# Mutational analysis of a minibinder against a flavodoxin-like fold protein

The target was a flavodoxin-like fold domain-containing protein from Flavobacteriales.

Target sequence: MLHSSTLFIAGNPHADTSAFIHDLQPIIRALDIDWMALSDESSGGNFNVPALQEKLSQPTNIVLHFPLYWYSPPALVKHWLDSILTPGWAFPSTTSRLRGKSLILSITTGAPLDSFQPDGANGATLEALLLPLKRTALYCGMNWGGIVASQWNSSDSENAALSTTTKRHSDDLVARITAQG

Starting binder sequence: VFSEASTPEEREALYERLRRELLEMVPEGLREVLEDFFDLAAENESAREGGYEFAMQLIRQLNAGRITAEEFRESVRQLRDNALRIQALRRQ

Computed backbone of the complex, before any changes:
Amino acid sequence: MLHSSTLFIAGNPHADTSAFIHDLQPIIRALDIDWMALSDESSGGNFNVPALQEKLSQPTNIVLHFPLYWYSPPALVKHWLDSILTPGWAFPSTTSRLRGKSLILSITTGAPLDSFQPDGANGATLEALLLPLKRTALYCGMNWGGIVASQWNSSDSENAALSTTTKRHSDDLVARITAQG
Amino acid sequence: VFSEASTPEEREALYERLRRELLEMVPEGLREVLEDFFDLAAENESAREGGYEFAMQLIRQLNAGRITAEEFRESVRQLRDNALRIQALRRQ
């Protein structure tokens, strides 16, 4: 791979009102990482599939961000995946246009991260809960870049790009991205 | 490549004005780290707008008392270091 580039995809249903996204976005843009919000890409409940497939074709790394809703991605993210991962484009893995790209998940949780354990309050690891996304990436010929997760709650929503949570999250994202190459 | 309303000359003049105005909005002790950050931002046009947006947001938080001068300095340094890491990856 001669040149590596990254696309950050905000999968929040309401990205325009997310304090975490508001804090993170300037950092991501300043890192020269391309930015896209799925909520901006839907019109009448539909995606422009060819245009989004073209955007996905350019980067070598894809960071898919979403808040964990009911132990899963939000409906918007699932709808996007169902729309964009078409036969002949995303699979089989040998000819997939996603072949060789890395998928990194960027997750926020309402609950403490340590509660995501088999014997914790949430009863499973984030890795276990998000295994379907890992399997999807692998099926499409992608590499799995892992999960960067942060607990986010409304008390941290002071529009601070410097929140301890956002700073740590961005550093962890950069570490994951640089480890892919 | 850029907004339909702006020429390259107008964009450069805008960045020069913003640089002066933003540096005046921080205590003297923070100006060097911010100048170094703007110098880096000028080397990468595609990240420059985002870099200035970051700086404006960070200064707002500093002046609102939400972060300390040390937190400001560390955040600018962290972003600068991470930008260099991403830049190095692209050169491979």

All structures and effects on binding reported here were computed rather than measured.

## 1. S46L

The S46L candidate was predicted to perform far worse against the target than the starting design. Binder S46, in helix 3, had hydrogen-bonded to target D32, and the mutant could not be placed reliably. A larger, nonpolar side chain may have suited this charged patch poorly. The starting sequence remained the working design.

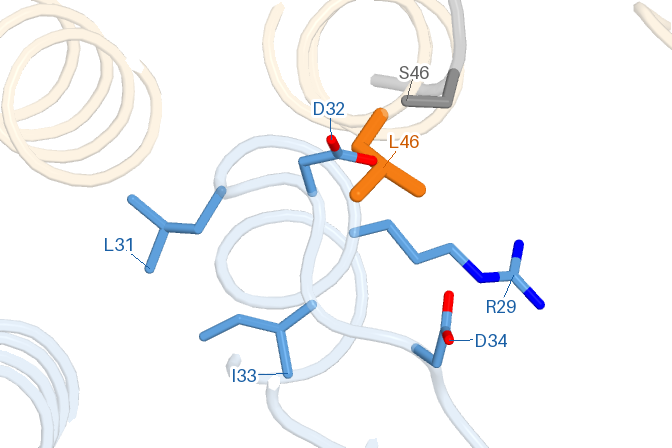
S46L overlaid on the earlier pose near target R29 and D32, with the old side chain gray, the new one orange and target residues blue. Only one of the repeated predictions is pictured each time, with dashes for its possible hydrogen bonds; the text follows the consensus of the predictions, so the two can differ.

## 2. E43L/Q61E/I67M/I86V

Introducing E43L/Q61E/I67M/I86V sharply lowered predicted binding. In the binder, loop residues E43 and I67 had lacked stable contacts, Q61 in helix 3 had grazed target A160 and A161, and I86 in helix 4 had rested against target V174 and I177. Valine may have weakened that hydrophobic contact, but no dependable complex emerged and the effects could not be separated.

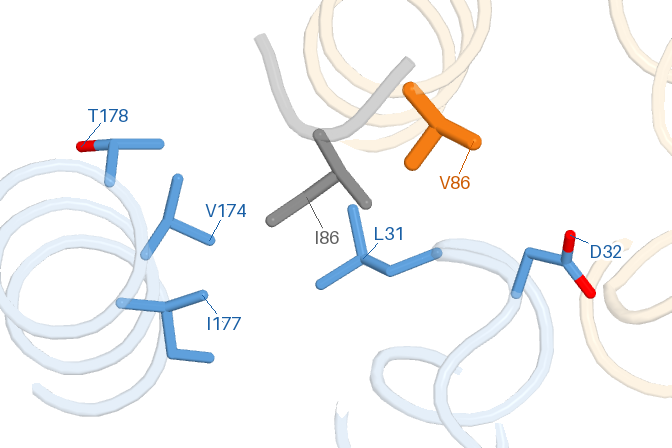
I86V overlaid on the earlier pose near target L31, V174 and I177.

## 3. R90T

With R90T present, the binder's modelled hold loosened greatly. Binder R90, in helix 4, had formed a salt bridge with target D32 and hydrogen bonds to target H3 and the D32 backbone. The mutant's placement was uncertain, but a short, neutral threonine presumably could not replace arginine's reach and charge.

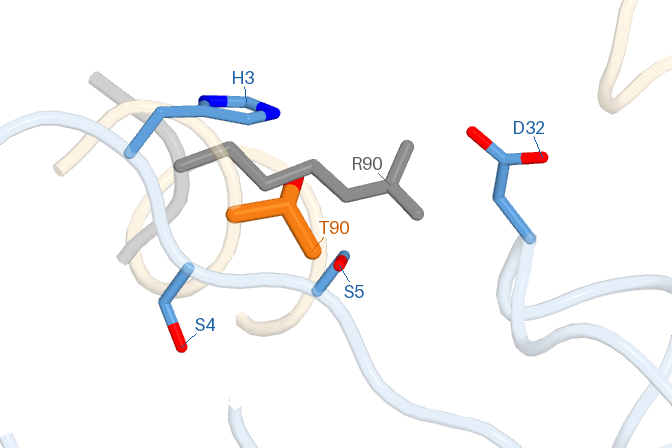
R90T overlaid on the earlier pose near target H3 and D32.

## 4. I86L

Benchmarked against the working design, I86L ranked higher for predicted binding. The helix 4 leucine kept isoleucine's contacts with target V174 and I177 and added target L31 and I33, although binder R90 lost its hydrogen bond to the target D32 backbone. Branching farther from the main chain probably let leucine fill this hydrophobic patch better. I86L was carried forward.

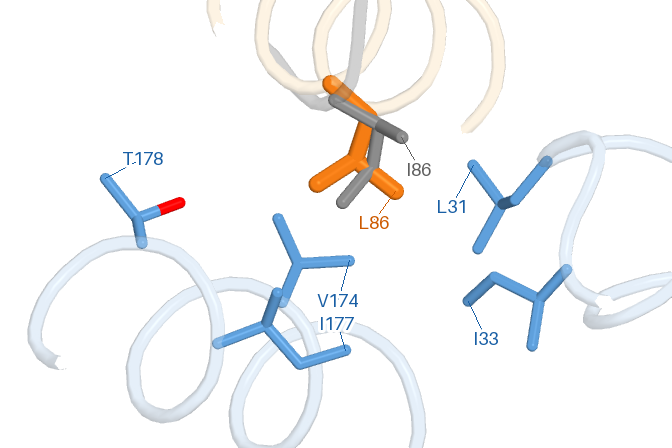
I86L among target L31, I33, V174 and I177.

## 5. Q61S

Q61S was predicted to make the binder neither tighter nor looser. In the working design, Q61 in helix 3 hydrogen-bonded to target D23 and S163. The shorter serine made no lasting contact, and binder L89 lost contact with target S4. The hydrogen bonds apparently contributed little, perhaps because water could replace them. The mutation was not kept.

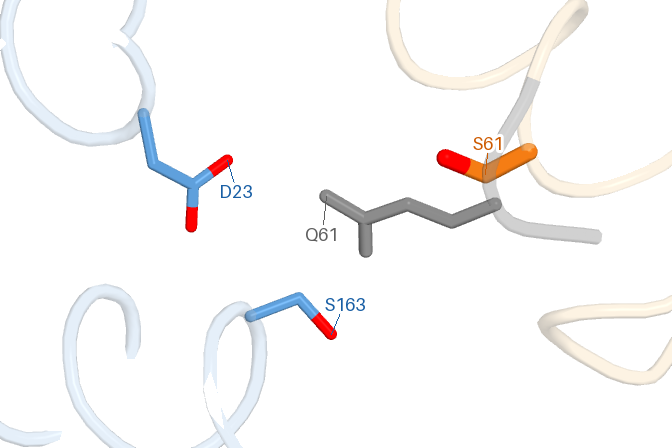
Q61S beside target D23 and S163.

## 6. E53Y/Q57S/E74W/A83F

The E53Y/Q57S/E74W/A83F change greatly decreased computed affinity. In binder helix 3, E53 had formed a salt bridge with target R29, and Q57 a hydrogen bond with target H22. In helix 4, E74 had brushed target K167, and A83 target A30 and L31. The lost charge pair or the added aromatic bulk could have been responsible, but no reliable structure was available to distinguish them.

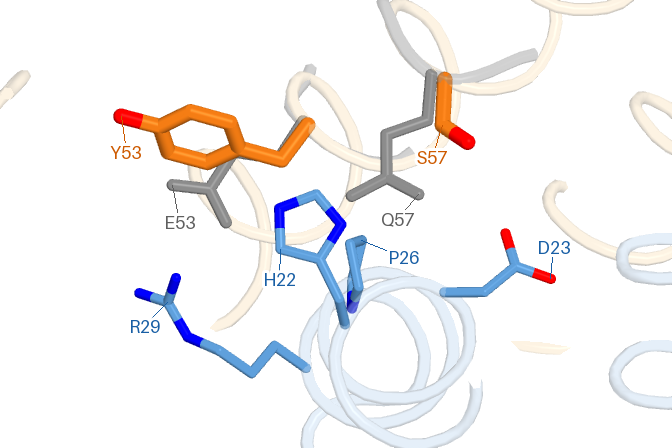
Q57S and E53Y overlaid on the earlier pose near target H22, P26 and R29.

## 7. Q61E

The Q61E candidate performed on a par with the working design in the predictions and was not kept. The helix 3 glutamate lay against target S163 and retained that hydrogen bond, but lost the one to target D23. Binder Q78 gained a hydrogen bond to target D171, while binder L89 left target S4. This tolerance suggested that Q61E alone did not explain candidate 2.

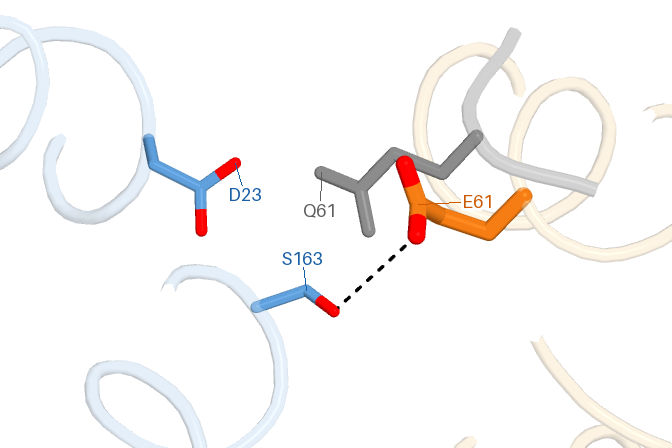
Q61E beside target D23 and S163.

## 8. Q57A

Introducing Q57A raised predicted binding. Binder Q57, in helix 3, had hydrogen-bonded to target H22, whereas alanine made no persistent contact. Binder S46 also lost its hydrogen bond to target D32, and binder F54 and Q78 lost contact with target P26 and K167, respectively. These losses did not explain the gain, although alanine's preference for helices may have helped. Q57A joined I86L in the working design.

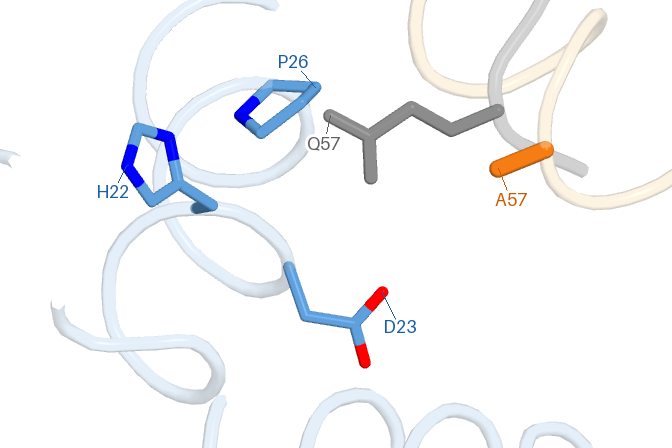
Q57A near target H22, D23 and P26.

## 9. A41V/G51A/I59T/R66Q

With A41V/G51A/I59T/R66Q present, the binder's modelled hold tightened. Binder V41, in helix 2, gained a glancing contact with target A30. In helix 3, position 51 still skimmed target P26 and A30, and position 59 still had no stable partner. The loop mutation R66Q removed contacts with target N159 and A160, and binder R11 came near the like-charged target R29.

The contacts offered no clear explanation. Replacing glycine may have steadied helix 3, but no mutation was tested alone. All four were carried forward.

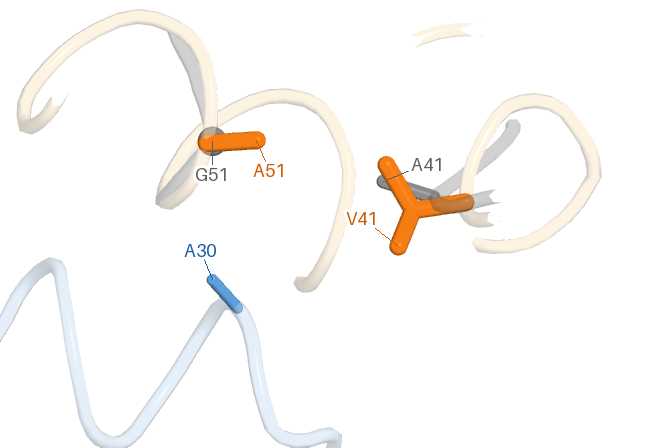
G51A and A41V near target A30.

## 10. A51L

Compared with the working design, A51L ranked about equally for predicted binding and was not adopted. Like alanine, the helix 3 leucine only grazed target P26 and A30, so its extra bulk apparently found little use. Binder R11 no longer lay close to target R29, without evident net benefit.

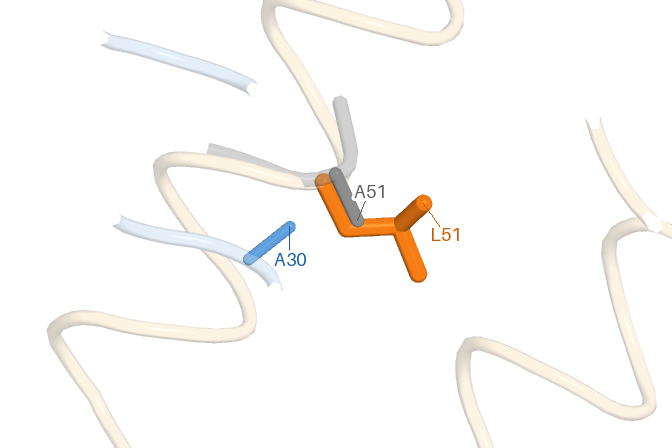
A51L near target A30.

## 11. A51G/E53Q/F54N/Q92N

A51G/E53Q/F54N/Q92N was predicted to give a far looser binder. In binder helix 3, E53 had contacted target P26 and paired with target R29, while F54 had lain against target I27 and K167. Binder A51 and the terminal Q92 had made only marginal contacts. No trustworthy complex was obtained; removal of both the charge and the aromatic ring was a plausible but unproven cause.

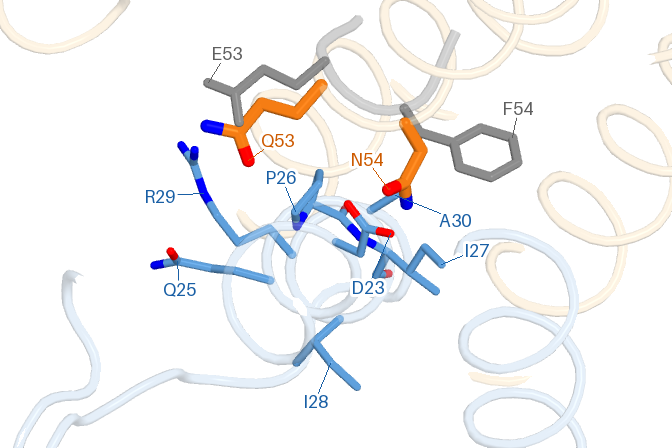
F54N and E53Q overlaid on the earlier pose near target P26, I27 and R29.

## 12. A83L/R85K/L86S/R90E

Within binder helix 4, A83L/R85K/L86S/R90E greatly decreased computed affinity. Binder S86 exchanged leucine's hydrophobic contacts for a hydrogen bond to the target L31 backbone. Binder E90 bonded to the target S5 backbone but put a negative charge beside target D32, replacing the salt bridge.

Binder K85 contacted target V174 instead of T178, and binder L83 and F37 settled against target L31 and A30, respectively. Lost packing at 86 and repulsion at 90 probably outweighed these gains, though neither was isolated here.

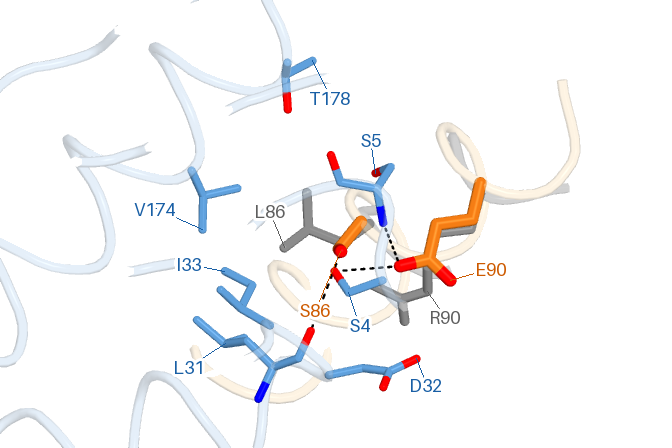
R90E and L86S near target S5, L31, D32 and V174.

## 13. A47Y

The A47Y candidate was predicted to perform far worse than the working design. Binder A47, in helix 3, had sat against target A30; tyrosine instead contacted and hydrogen-bonded to target D32. Binder L58 gained contact with target L162, but binder N44, S46 and R90 lost hydrogen bonds to target D32, R29 and the L31 backbone, respectively. The large ring appeared to disrupt this polar network.

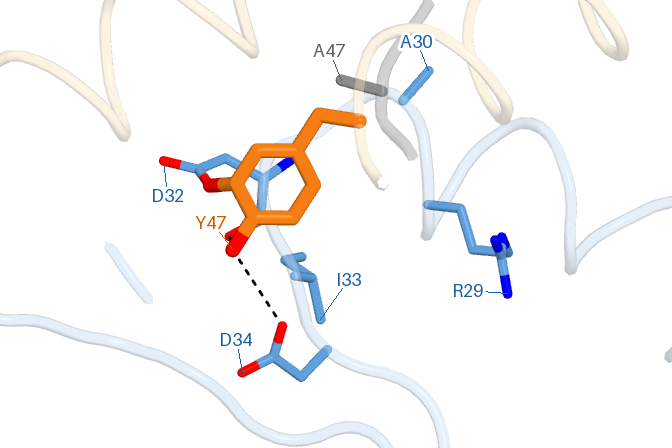
A47Y near target R29, A30 and D32.

## 14. L86H

Introducing L86H lowered predicted binding steeply. The helix 4 histidine hydrogen-bonded to the target L31 backbone and still touched target I33, but gave up packing with target L31, V174 and I177. Binder A83 gained contact with target L31, while binder Q78 left target D171 and binder R90 lost its bond to the target backbone. A polar ring seemed a poor match for this hydrophobic patch.

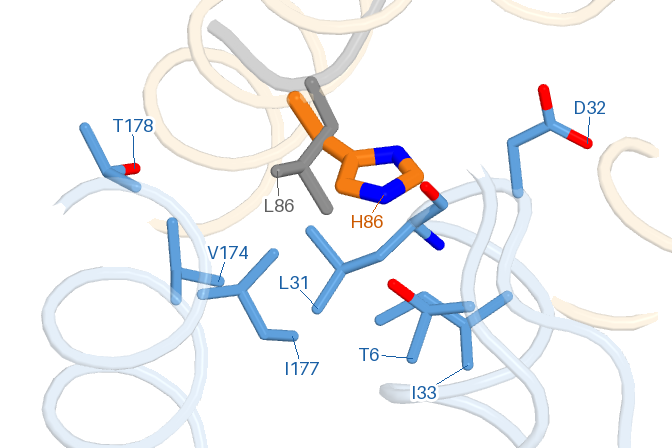
L86H among target L31, I33, V174 and I177.

## 15. L89F

With L89F present, the binder's modelled hold stayed about the same. The helix 4 phenylalanine kept contact with target T178 and also reached target S4, I177 and Q180. Binder R85 and R90 gained hydrogen bonds to target T178 and the D32 backbone, respectively. Why the broader contact brought no advantage was unclear, and leucine was retained.

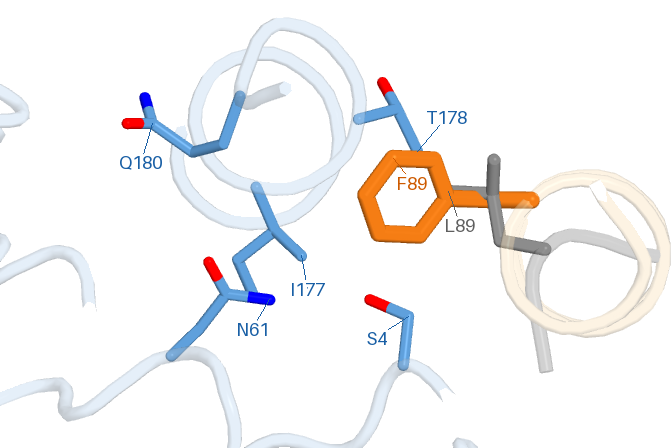
L89F near target S4, I177, T178 and Q180.

## 16. L86E

Benchmarked against the working design, L86E ranked far lower for predicted binding. The helix 4 leucine had nestled among target L31, I33, V174 and I177, and the mutant had no well-defined placement. Stripping water from a carboxylate to bury it among these nonpolar residues was probably too costly.

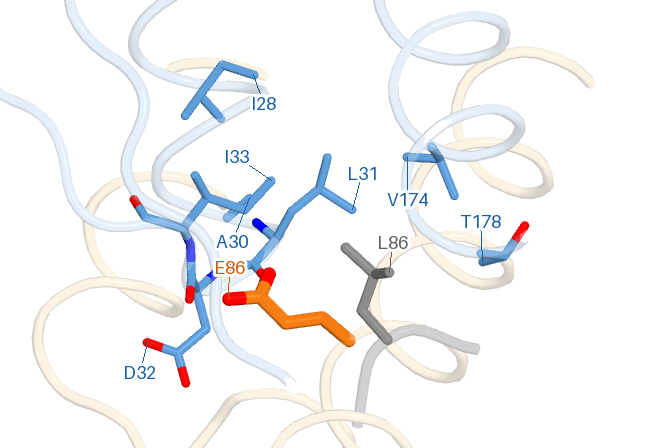
L86E overlaid on the earlier pose near target L31, I33 and V174.

## 17. S75D/L79Y/R85L/L89I

S75D/L79Y/R85L/L89I, all in helix 4, was predicted to make the binder much looser. Binder D75 replaced a hydrogen bond to target K167 with a salt bridge. Binder Y79 left target L31 for I27 and K167 and hydrogen-bonded to target S170. Contact with target T178 faded at binder position 85 but persisted at 89, and binder R90 switched its hydrogen bond from the target L31 backbone to that of D32. Uncovering target L31 may have mattered, but no single cause could be assigned.

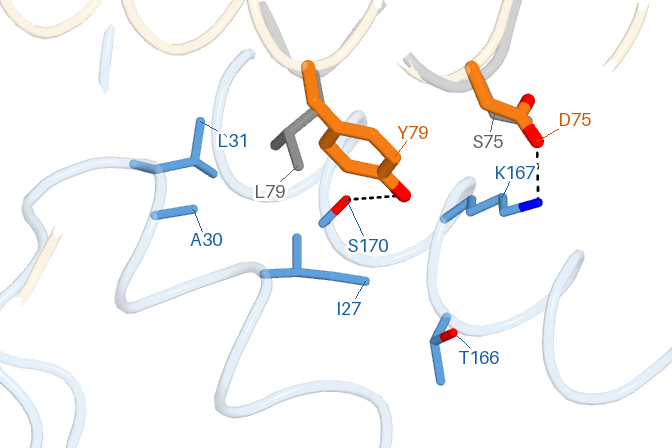
L79Y and S75D near target I27, L31, K167 and S170.

## 18. L89E

The L89E change decreased computed affinity. The helix 4 glutamate lay against target T178 as leucine had, and binder R90 gained a hydrogen bond to the target D32 backbone, so the contacts did not explain the decline. Given the tolerance for phenylalanine, this position may have preferred a nonpolar side chain to a negative charge.

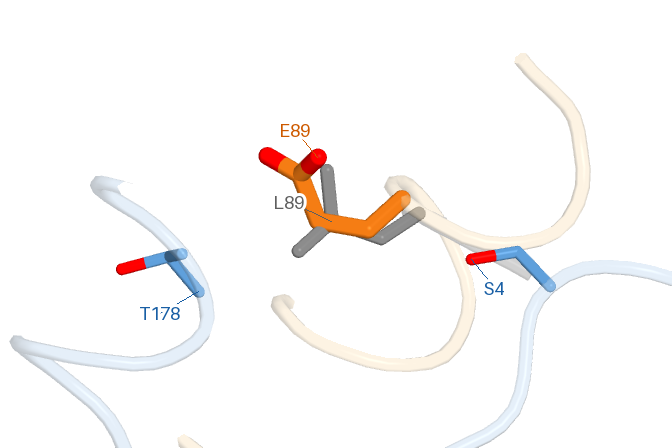
L89E near target S4 and T178.

## Final design and target preferences

The best design carried A41V/G51A/Q57A/I59T/R66Q/I86L. It ranked far above the start for predicted binding, and its interface was modelled with confidence.

Final binder sequence: VFSEASTPEEREALYERLRRELLEMVPEGLREVLEDFFDLVAENESAREGAYEFAMALTRQLNAGQITAEEFRESVRQLRDNALRLQALRRQ

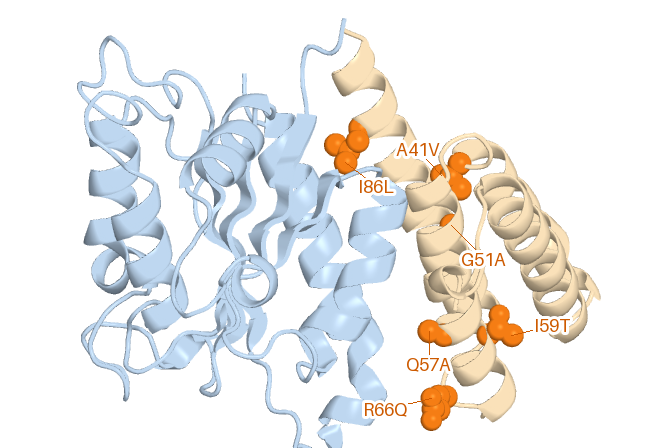
The whole final complex, with the target pale blue, the binder pale orange and side chains that differ from the start as orange spheres.

The predictions favored an interface carried by binder helices 3 and 4. The clearest preferences were leucine at 86, against target L31, I33, V174 and I177, and arginine at 90, paired with target D32. Small side chains were favored at binder positions 46 and 47, beside target R29 and A30, and alanine was preferred to glutamine at 57. An acid at binder 53, facing target R29, and hydrophobic residues at binder 54 and 79, covering target I27 and L31, also appeared useful, although they were changed only in combination.

Binder position 61 tolerated serine or glutamate, 51 accepted leucine, and 89 accepted phenylalanine. The predictions argued against polar or charged residues at 86, loss of arginine at 90, bulky residues at 46 or 47, and glutamate at 89.